# Engineering an antibody Fv against a thiamine diphosphokinase

A tryptophan, set in a loop between a lysine and a glutamate, was the most distinctive residue of the site considered here. It belonged to the target, thiamine diphosphokinase from an Opitutae bacterium.

Target sequence: MSFRKALLVMGGEPPSEESLLWRREEADISIGVDAGWLSFRHADIFPDVLIGDLDSWGGEESRDDIPKEVEFIEVNEQDSTDFQKALDYLKKYPNLTEIIILGGLGMRTDHLFTNFLIACSVDSDLVIIFDSEKEWIRRVTSNTKLKIIGQEGATVSLLPITCCNSVKTAGLKWEIENQVLSGVESFSQSNLCISNEAWISVESGSLLVILQK

Starting antibody Fv: VH: DVQLQESGPSLVKPSQTLSLTCSVTGDSSTSGLYSWIRKFPGNRLEYMGYVLGNGRTFYNPSLKSRISITRDTSKNQYYLDLNSVTTEDTATYYCANPGLEYWGQGTLVTVSA VL: DIVLTQSPATLSVTPGNSVSLSCRASQSVGFNLHWYQQKSHESPRLLIKFASQLLSGIPSRFSGSGSGTDFTLSINSVETEDFGMYFCQQPSPNLDTFGGGTKLEIK

Here is the predicted structure of the unmutated complex.
């Protein structure tokens, strides 16, 4: 038996109840990270796993409310983020293909940027998506070419986290044909989807594609 | 095989609204970007703006207070309204499909008292 | 706005000779530079997209080169039907802009 999709819910801008329930139904495993637990509780459901330090989000009085079915992984050290710890936990599932992150946006800039760096350090075969009401963000690697459907008129930005070689696009207003994107010298900010079907690929590196909803 | 045709008045008085229609054939399944461009006397081209299949628009900042671009998907038509025209709006007006690959024939609009 | 500067403004040539037309961008456009021909009483015709990609049906005597800020349209052995205006264009999502044009005329 193998899990293919994971849902992580973090403590940033909380998802709507509808979005959370839909993503949970789709996932093989769900993890509440720190205050992301509260999003599950607001929807009157539980994650499969809770990772975090109860003190950091005011959850210590709630310890008795954690059902036995929930695997609680209490984290006491501060040498890595709880997001990193959740990603490390998921390594026990070698057939995982996709990680969806809710509540991973809309926080302090230093936390947000760190989350992007951490997400780009993960196995290049994984599809990593940050989802929210305002933005949809997907990591693109050589192993995870991106196809965007039904988003004509959407603003799309291509931001390299590492140097990305042979970046190619189709269906955008400003096309990139076999070019290098590096974070300090080149990127594509506020590009536009102009076709019902758009494609973005790289031959190496980690690229974040940010779609404004 | 995409064909575009501009239509509308050839003479408009100052302070009035210039209204043009772009009729598109041979591309009814495309939901792409359609643009308006004008060419002034002296061969200067100016991009005016676009409309997408979902109705979203972009307007050249120099025209933003006066321009409106709309579409009727049932008729496969695109419309340009330019308000409060002056003699400096005298130009040949073109519509174009995505990527500006196919342009209409152009329609000369003269703004004169 | 990205300014495209075309030179020369007018180029006189005897049929059979070769010419090159220049387009310079005020900032890098990568390969996002397109070339159009407009003959008298006609609409613009796309010749070359992405600096060097010749469209189907365009004679092979036309070619394009360049990247970044400096671009060239070349016509080998100019024919009488080649006379007219030539424009470069860039499709930035912030605002499409056109060059001022080069008039190719018979000497």
């Amino acid at each position: 038996m193998s899990f293919r999709k994971a849902l992580l819910v973090m403590g940033g801008e909380p998802p709507s109840e509808e979005s959370l329930l839909w993503r949970r139904e789709e996932a093989d495993i769900s993890i509440g990270v720190d205050a992301g637990w509260l999003s599950f509780r607001h929807a009157d459901i539980f994650p499969d796993v809770l990772i975090g330090d109860l003190d950091s989000w005011g959850g210590e009085e709630s310890r008795d409310d954690i059902p036995k079915e929930v695997e609680f992984i209490e984290v006491n050290e501060q040498d890595s983020t709880d997001f990193q710890k959740a990603l490390d936990y998921l390594k026990k599932y070698p057939n995982l293909t996709e990680i969806i992150i809710l509540g991973g946006l809309g926080m302090r800039t230093d936390h947000l940027f760190t989350n992007f760096l951490i997400a780009c350090s993960v196995d290049s075969d994984l599809v990593i998506i940050f989802d929210s009401e305002k933005e949809w963000i997907r990591r693109v690697t050589s192993n995870t070419k991106l196809k965007i459907i039904g988003q004509e008129g959407a603003t799309v930005s291509l931001l390299p986290i590492t140097c990305c070689n042979s970046v190619k696009t189709a269906g955008l207003k400003w096309e990139i044909e076999n070019q290098v994107l590096s974070g300090v010298e080149s990127f594509s900010q506020s590009n536009l989807c102009i076709s019902n079907e758009a494609w973005i690929s790289v031959e190496s590196g980690s690229l974040l594609v940010i779609l404004q909803k | 095989d995409v064909q575009l045709q501009e239509s509308g008045p050839s003479l408009v008085k100052p302070s009035q609204t210039l209204s043009l229609t772009c009729s598109v054939t041979g591309d009814s399944s495309t939901s792409g970007l359609y643009s308006w461009i004008r060419k002034f006397p002296g061969n200067r081209l100016e991009y005016m703006g676009y409309v997408l299949g979902n109705g979203r628009t972009f307007y050249n900042p120099s025209l933003k207070s006066r321009i409106s671009i709309t579409r009727d998907t049932s008729k496969n038509q695109y419309y340009l309204d330019l308000n409060s025209v002056t003699t400096e709006d005298t130009a040949t007006y073109y519509c174009a499909n995505p990527g500006l690959e196919y342009w209409g024939q152009g329609t000369l609009v003269t703004v004169s008292a | 706005d990205i300014v495209l500067t075309q030179s020369p403004a007018t180029l006189s040539v005897t049929p059979g000779n070769s010419v090159s037309l220049s387009c310079r961008a005020s900032q890098s456009v990568g390969f996002n530079l397109h070339w159009y021909q407009q003959k008298s009483h006609e609409s613009p015709r796309l010749l070359i997209k992405f600096a060097s990609q010749l469209l189907s049906g365009i004679p092979s005597r036309f070619s394009g080169s360049g990247s970044g800020t400096d671009f060239t349209l070349s016509i080998n052995s100019v024919e009488t039907e080649d006379f007219g205006m030539y424009f470069c264009q860039q499709p930035s999502p912030n605002l499409d802009t056109f060059g001022g044009g080069t008039k190719l005329e018979i000497k």

Every structure and outcome below was computed, so the effects on binding are plausible predictions and not measurements. The prefixes H: and L: mark the antibody's heavy and light chains, and target residues have no prefix. Numbering runs sequentially along each chain and follows no antibody scheme.

Each variant was made from the current lead and compared with it. The first lead was the starting design, which had no reliable placement on the target.

## 1. H:N54R + L:F31L + L:N32L

The variant H:N54R + L:F31L + L:N32L underperformed the starting design in silico. It added a positive charge to CDR-H2 and replaced an aromatic ring and an amide in CDR-L1 with leucines. Neither design docked convincingly, so no contacts could explain the difference. The starting design remained the lead.

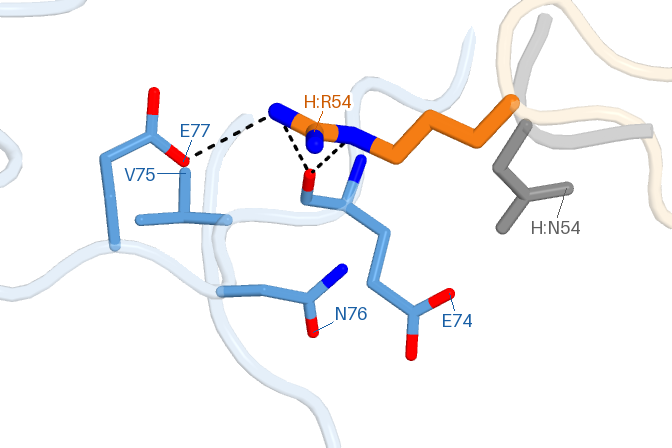
H:N54R is shown with target E74, V75, N76 and E77, with the old side chain in gray, the new one in orange and target residues in blue. Only one of the repeated predictions is pictured each time, with dashes for its possible hydrogen bonds; a bond that most other predictions lack is treated as absent in the text.

## 2. H:G53Y + H:P98A + L:F31I

With H:G53Y + H:P98A + L:F31I, the antibody outperformed the starting design in silico, and a defined interface appeared. In CDR-H2, H:Y53 formed a hydrogen bond to the backbone of E152. H:A98 in CDR-H3 rested against I194, and L:I31 in CDR-L1 lay against E177.

Tyrosine offers reach and a hydroxyl group that glycine lacks, alanine relaxes the backbone restraint of proline, and isoleucine is more compact than phenylalanine. Any of these changes could have helped. All three were carried forward in the new lead.

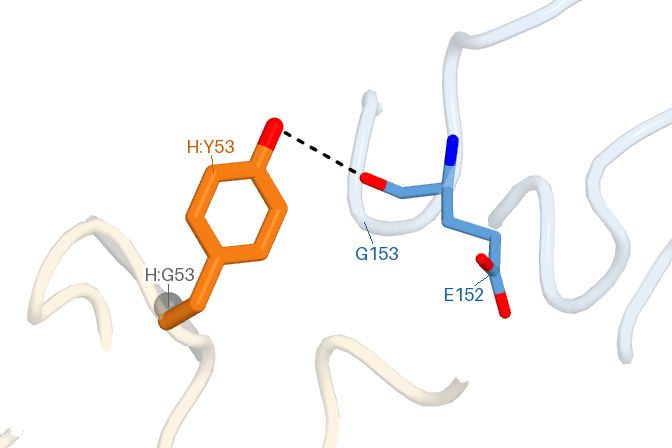
H:G53Y is shown with target E152 and G153.

## 3. H:Y53L + L:N32M

The pair H:Y53L + L:N32M underperformed the current lead by a wide margin in silico. In the lead, H:Y53 bonded to the E152 backbone, while L:N32 in CDR-L1 sat against W174 and formed a hydrogen bond to the E175 backbone. The variant had no dependable pose. Both replacements were hydrophobic and poorly suited to such bonds, a plausible cause, although their effects could not be separated.

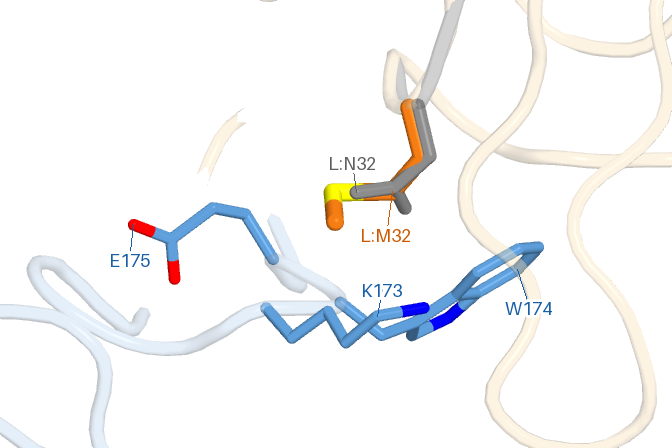
L:N32M is shown with target K173, W174 and E175.

## 4. H:Y53G + L:V29I + L:N32K

Combining H:Y53G + L:V29I + L:N32K gave a variant that greatly underperformed in silico and could not be placed with confidence. Glycine removed the tyrosine that had reached E152. In CDR-L1, both L:V29 and L:N32 had touched W174, and both became larger. Lysine might seem attractive near E175, but the asparagine had bonded to that residue's backbone, an interaction that probably depended more on geometry than on charge.

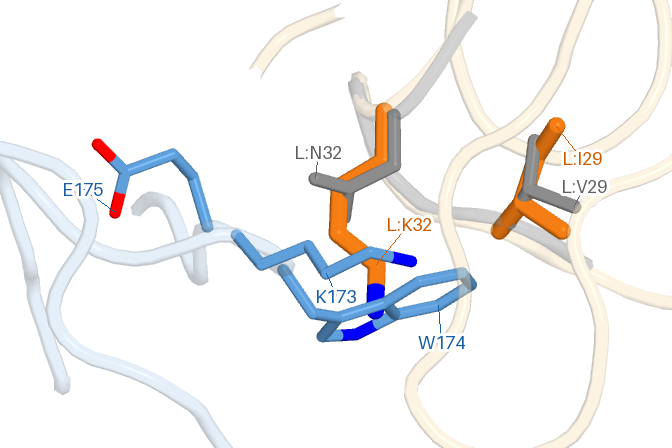
L:N32K and L:V29I are shown with target K173, W174 and E175.

## 5. H:S31G + L:N32K + L:N94D

In silico, H:S31G + L:N32K + L:N94D underperformed the lead severely, and the defined pose disappeared. H:S31 in CDR-H1 had only grazed E152, and L:N94 in CDR-L3 had made no persistent contact. The loss of L:N32, with its contacts to W174 and E175, was therefore the most obvious suspect, though the other mutations were not cleared.

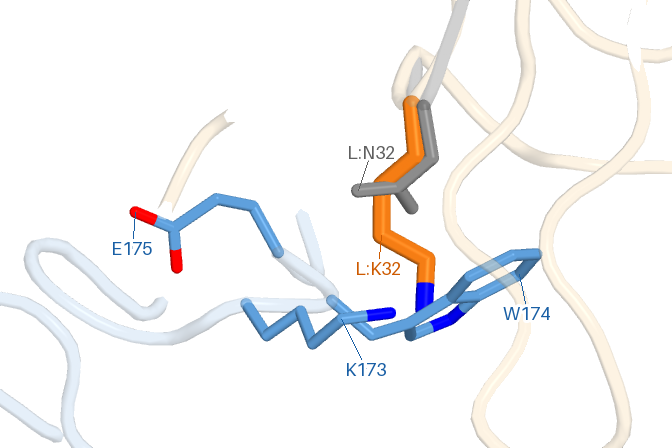
L:N32K is shown beside target K173, W174 and E175.

## 6. H:R56Q

The single mutation H:R56Q underperformed by a large margin in silico. This CDR-H2 arginine had only brushed T155, Q212 and K213, yet with glutamine the antibody had no reliable placement. Such light contacts did not explain the result. The charge or length of arginine may have mattered in a way that they did not reveal.

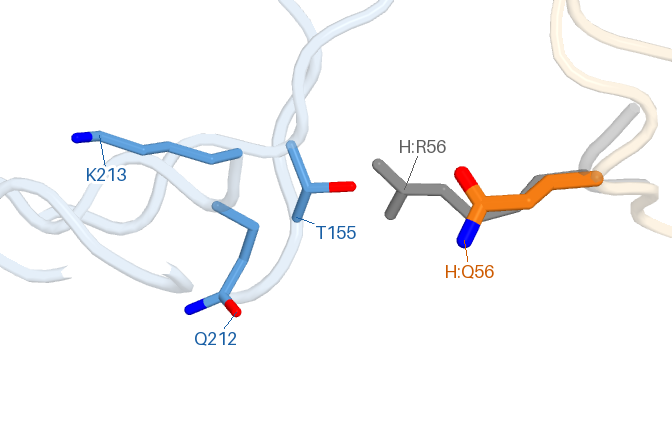
H:R56Q is shown with target T155, Q212 and K213.

## 7. H:T30S + L:V29I + L:N32K

The variant H:T30S + L:V29I + L:N32K strongly underperformed the current lead in silico, with no convincing docking. The CDR-H1 mutation was conservative and affected a residue at the fringe of E152. The light-chain pair again altered the residues against W174, including the one bonded to the E175 backbone. Unlike variant 4, this one retained H:Y53, which strengthened the suspicion that the CDR-L1 changes were harmful in their own right.

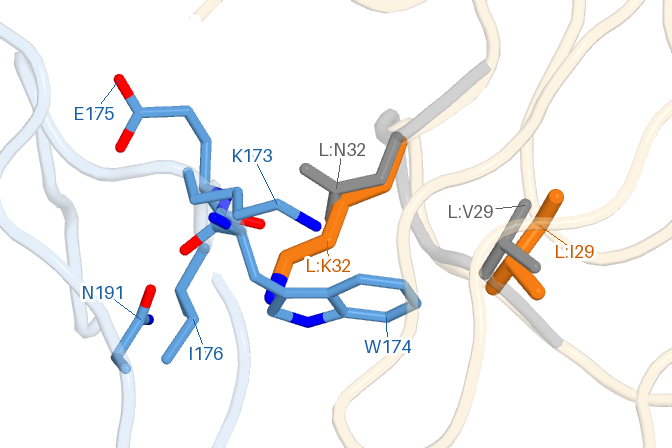
L:N32K and L:V29I are shown with target K173, W174, E175, I176 and N191.

## 8. H:T30A + L:P91L

Carrying H:T30A + L:P91L, the antibody underperformed heavily in silico and lost its defined pose. H:T30 had scarcely reached E152, whereas L:P91 in CDR-L3 had nestled against K173 and W174 and bonded to K173 through its own backbone. Leucine is bulkier than proline and leaves the backbone freer, so it may have disturbed both the packing and the loop shape.

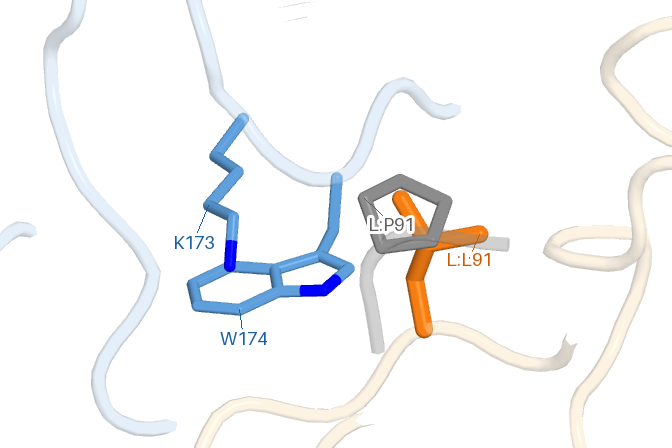
L:P91L is shown with target K173 and W174.

## 9. H:Y53G + L:I31F

The double reversion H:Y53G + L:I31F greatly underperformed the lead in silico. It removed the tyrosine bonded to E152 and the isoleucine lying against E177, and no trustworthy pose remained. Only H:P98A now distinguished the sequence from the start, so that mutation alone was insufficient for the gain in variant 2. At least one of H:Y53 and L:I31 was needed.

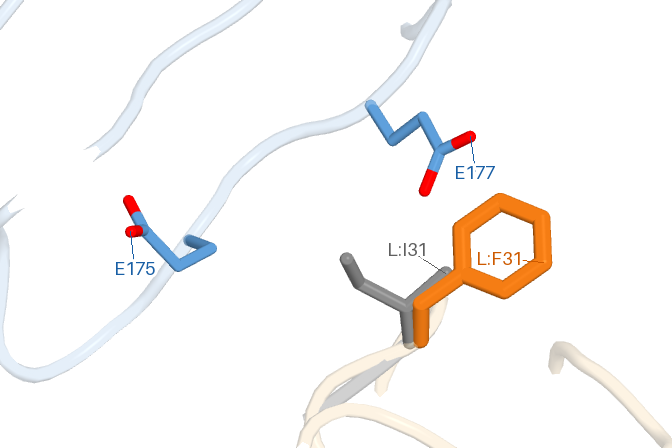
L:I31F is shown with target E175 and E177.

## 10. L:P91A

On its own, L:P91A underperformed sharply in silico. The proline had contacted K173 and W174, and the alanine variant could not be docked reliably. This result isolated the importance of the position. Since alanine is small, crowding was an unlikely cause. More probably, the proline ring supplied a fitted surface and held the backbone in place for its hydrogen bond to K173.

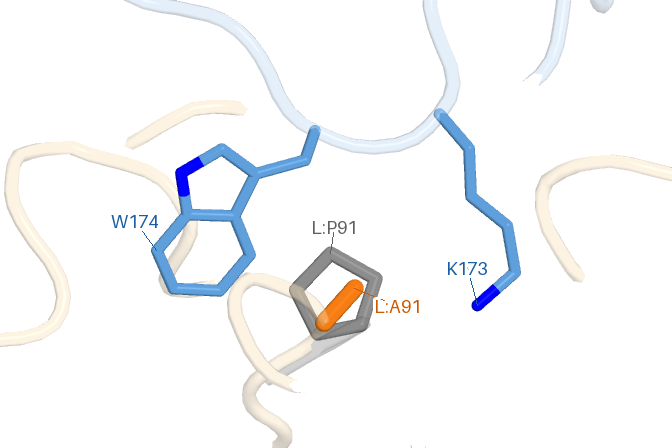
L:P91A is shown with target K173 and W174.

## 11. H:L52A + L:V29T

The pair H:L52A + L:V29T outperformed the current lead in silico. In CDR-H2, H:L52 had pressed against G153, which the alanine only skimmed. L:T29, similar in shape to valine, preserved the contact with W174. Elsewhere, H:Y53 gained packing against A154, H:N54 formed a hydrogen bond to the K213 backbone, and L:P93 met S190.

Trimming the leucine may have let neighboring residues settle closer to the target, but neither mutation was tested alone. Both were carried forward in the new lead.

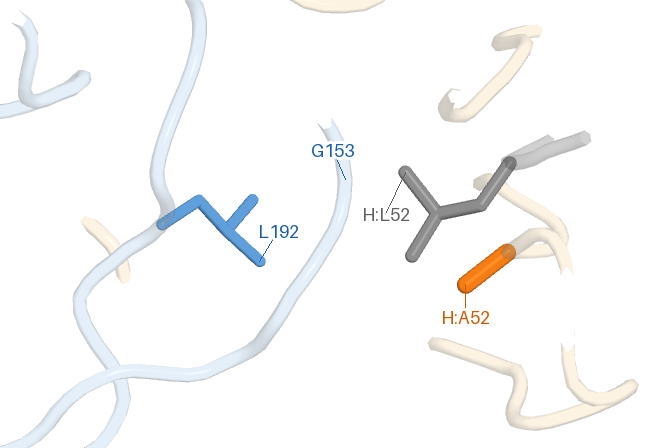
H:L52A is shown with target G153 and L192.

## 12. H:S29K + L:P91F

Against the updated lead, H:S29K + L:P91F underperformed by a wide margin in silico and gave no credible pose. H:S29 in CDR-H1 had had no regular partner on the target, while L:P91 had lain against K173 and W174. An aromatic ring can pack well with lysine or tryptophan, but here it probably could not replace the compact, constrained proline. A cost from the added lysine remained possible.

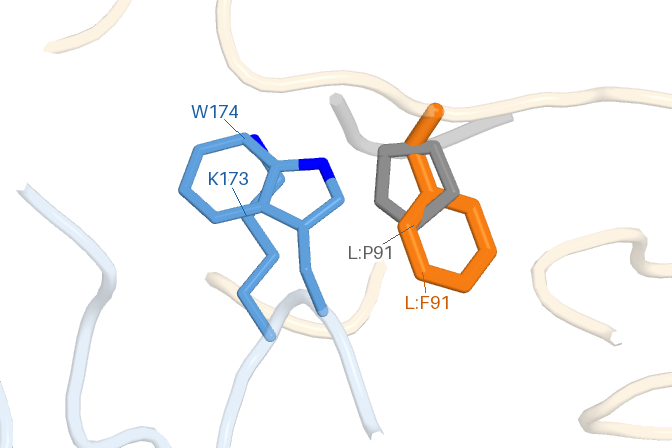
L:P91F is shown with target K173 and W174.

## 13. L:A51R

With the single mutation L:A51R, the antibody outperformed the lead in silico. The CDR-L2 alanine had made no lasting contact, whereas arginine formed a salt bridge with E177. Its long, positive side chain suited this acidic edge of the site and probably accounted for much of the gain.

The wider interface also shifted. H:S31 gained a hydrogen bond to E152 and H:A98 packed against the same residue, while the bond from H:N54 to K213 and the contact of L:P93 with S190 were lost. This variant became the current lead.

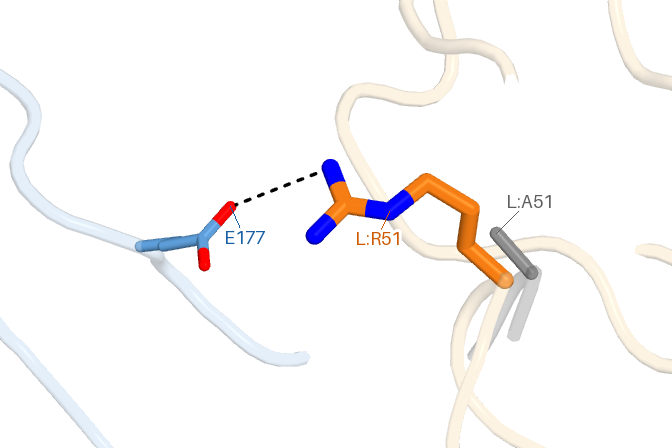
L:A51R is shown with target E177.

## 14. L:P91W

In silico, L:P91W underperformed the current lead severely. Proline had packed against K173 and W174, with a backbone hydrogen bond to K173. Tryptophan instead packed against K173 and I194, and its backbone bonded to W174. On the heavy chain, H:S31 and H:A98 lost their contacts with E152, and H:Y50 lost its packing against L192. The large indole apparently made its own contacts at the cost of shifting the rest of the interface.

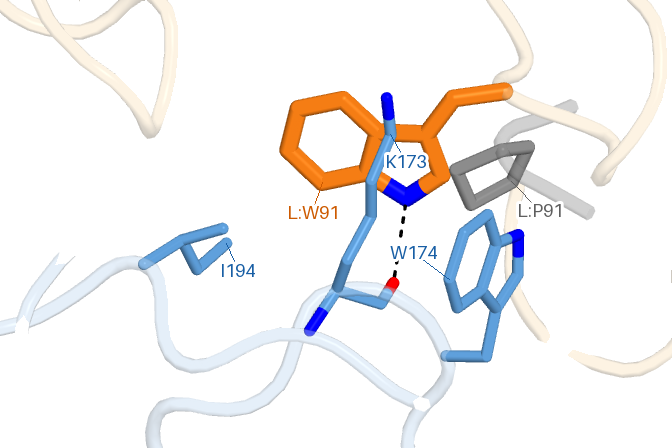
L:P91W is shown with target K173, W174 and I194.

## 15. H:R56K

The mutation H:R56K roughly matched the lead in silico and was not adopted. In this lead, H:R56 formed hydrogen bonds to T155 and the G153 backbone, whereas lysine made only a glancing contact with T155. Those bonds therefore appeared dispensable. Together with the large loss for glutamine, this suggested that a long, positive side chain was what mattered, although glutamine had been tested in an earlier lead.

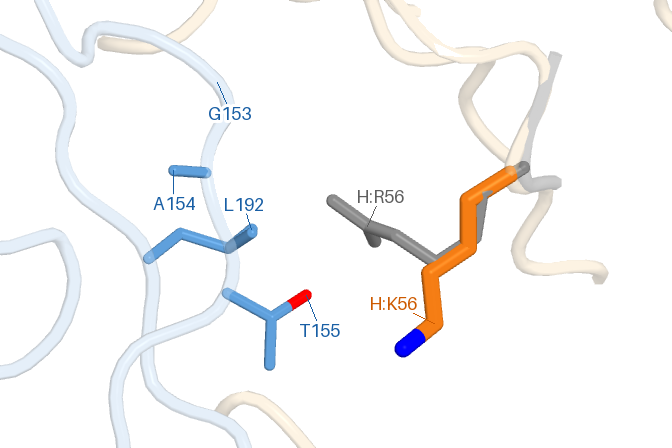
H:R56K is shown with target G153, A154, T155 and L192.

## The final design and what the target favored

The best design was variant 13, which carried H:L52A + H:G53Y + H:P98A + L:V29T + L:F31I + L:A51R relative to the start. It far outperformed the starting design in silico, and its interface was predicted with moderate confidence.

Final antibody Fv: VH: DVQLQESGPSLVKPSQTLSLTCSVTGDSSTSGLYSWIRKFPGNRLEYMGYVAYNGRTFYNPSLKSRISITRDTSKNQYYLDLNSVTTEDTATYYCANAGLEYWGQGTLVTVSA VL: DIVLTQSPATLSVTPGNSVSLSCRASQSTGINLHWYQQKSHESPRLLIKFRSQLLSGIPSRFSGSGSGTDFTLSINSVETEDFGMYFCQQPSPNLDTFGGGTKLEIK

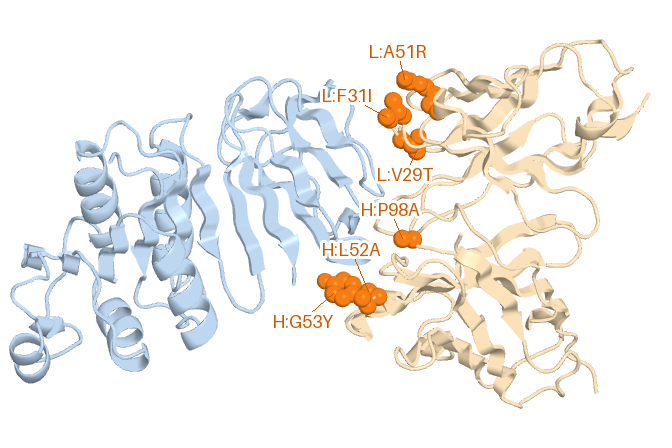
The whole final complex is shown with the target in pale blue, the antibody in pale orange and the side chains that differ from the start as orange spheres.

In the predicted complex, the light chain surrounded W174 with L:T29, L:N32, L:P91, L:S92 and L:P93, all compact residues. The predictions favored proline at L:91 most clearly. They also favored an asparagine at L:32 that could bond to the E175 backbone, although this residue was never mutated alone. Around that core, L:R51 paired with E177 and L:D96 with K173, while L:I31 and L:F50 packed along the charged residues of the same loop.

The heavy chain covered E152 through T155 and the hydrophobic pair L192 and I194. H:S31 bonded to E152, and H:L33 and H:Y50 lay against L192. Here the predictions favored arginine or lysine at H:56. They also favored tyrosine at H:53, over G153 and A154, with alanines at H:52 and H:98, though these three were supported only in combination with other mutations.

For predicted binding, the changes to avoid were replacing L:P91 with either a smaller or a larger residue, putting a long side chain at L:32, neutralizing H:56, and giving up H:Y53 and L:I31 together. Overall, the predictions favored a close fit of small side chains around the target's tryptophan, with complementary charges at its edges.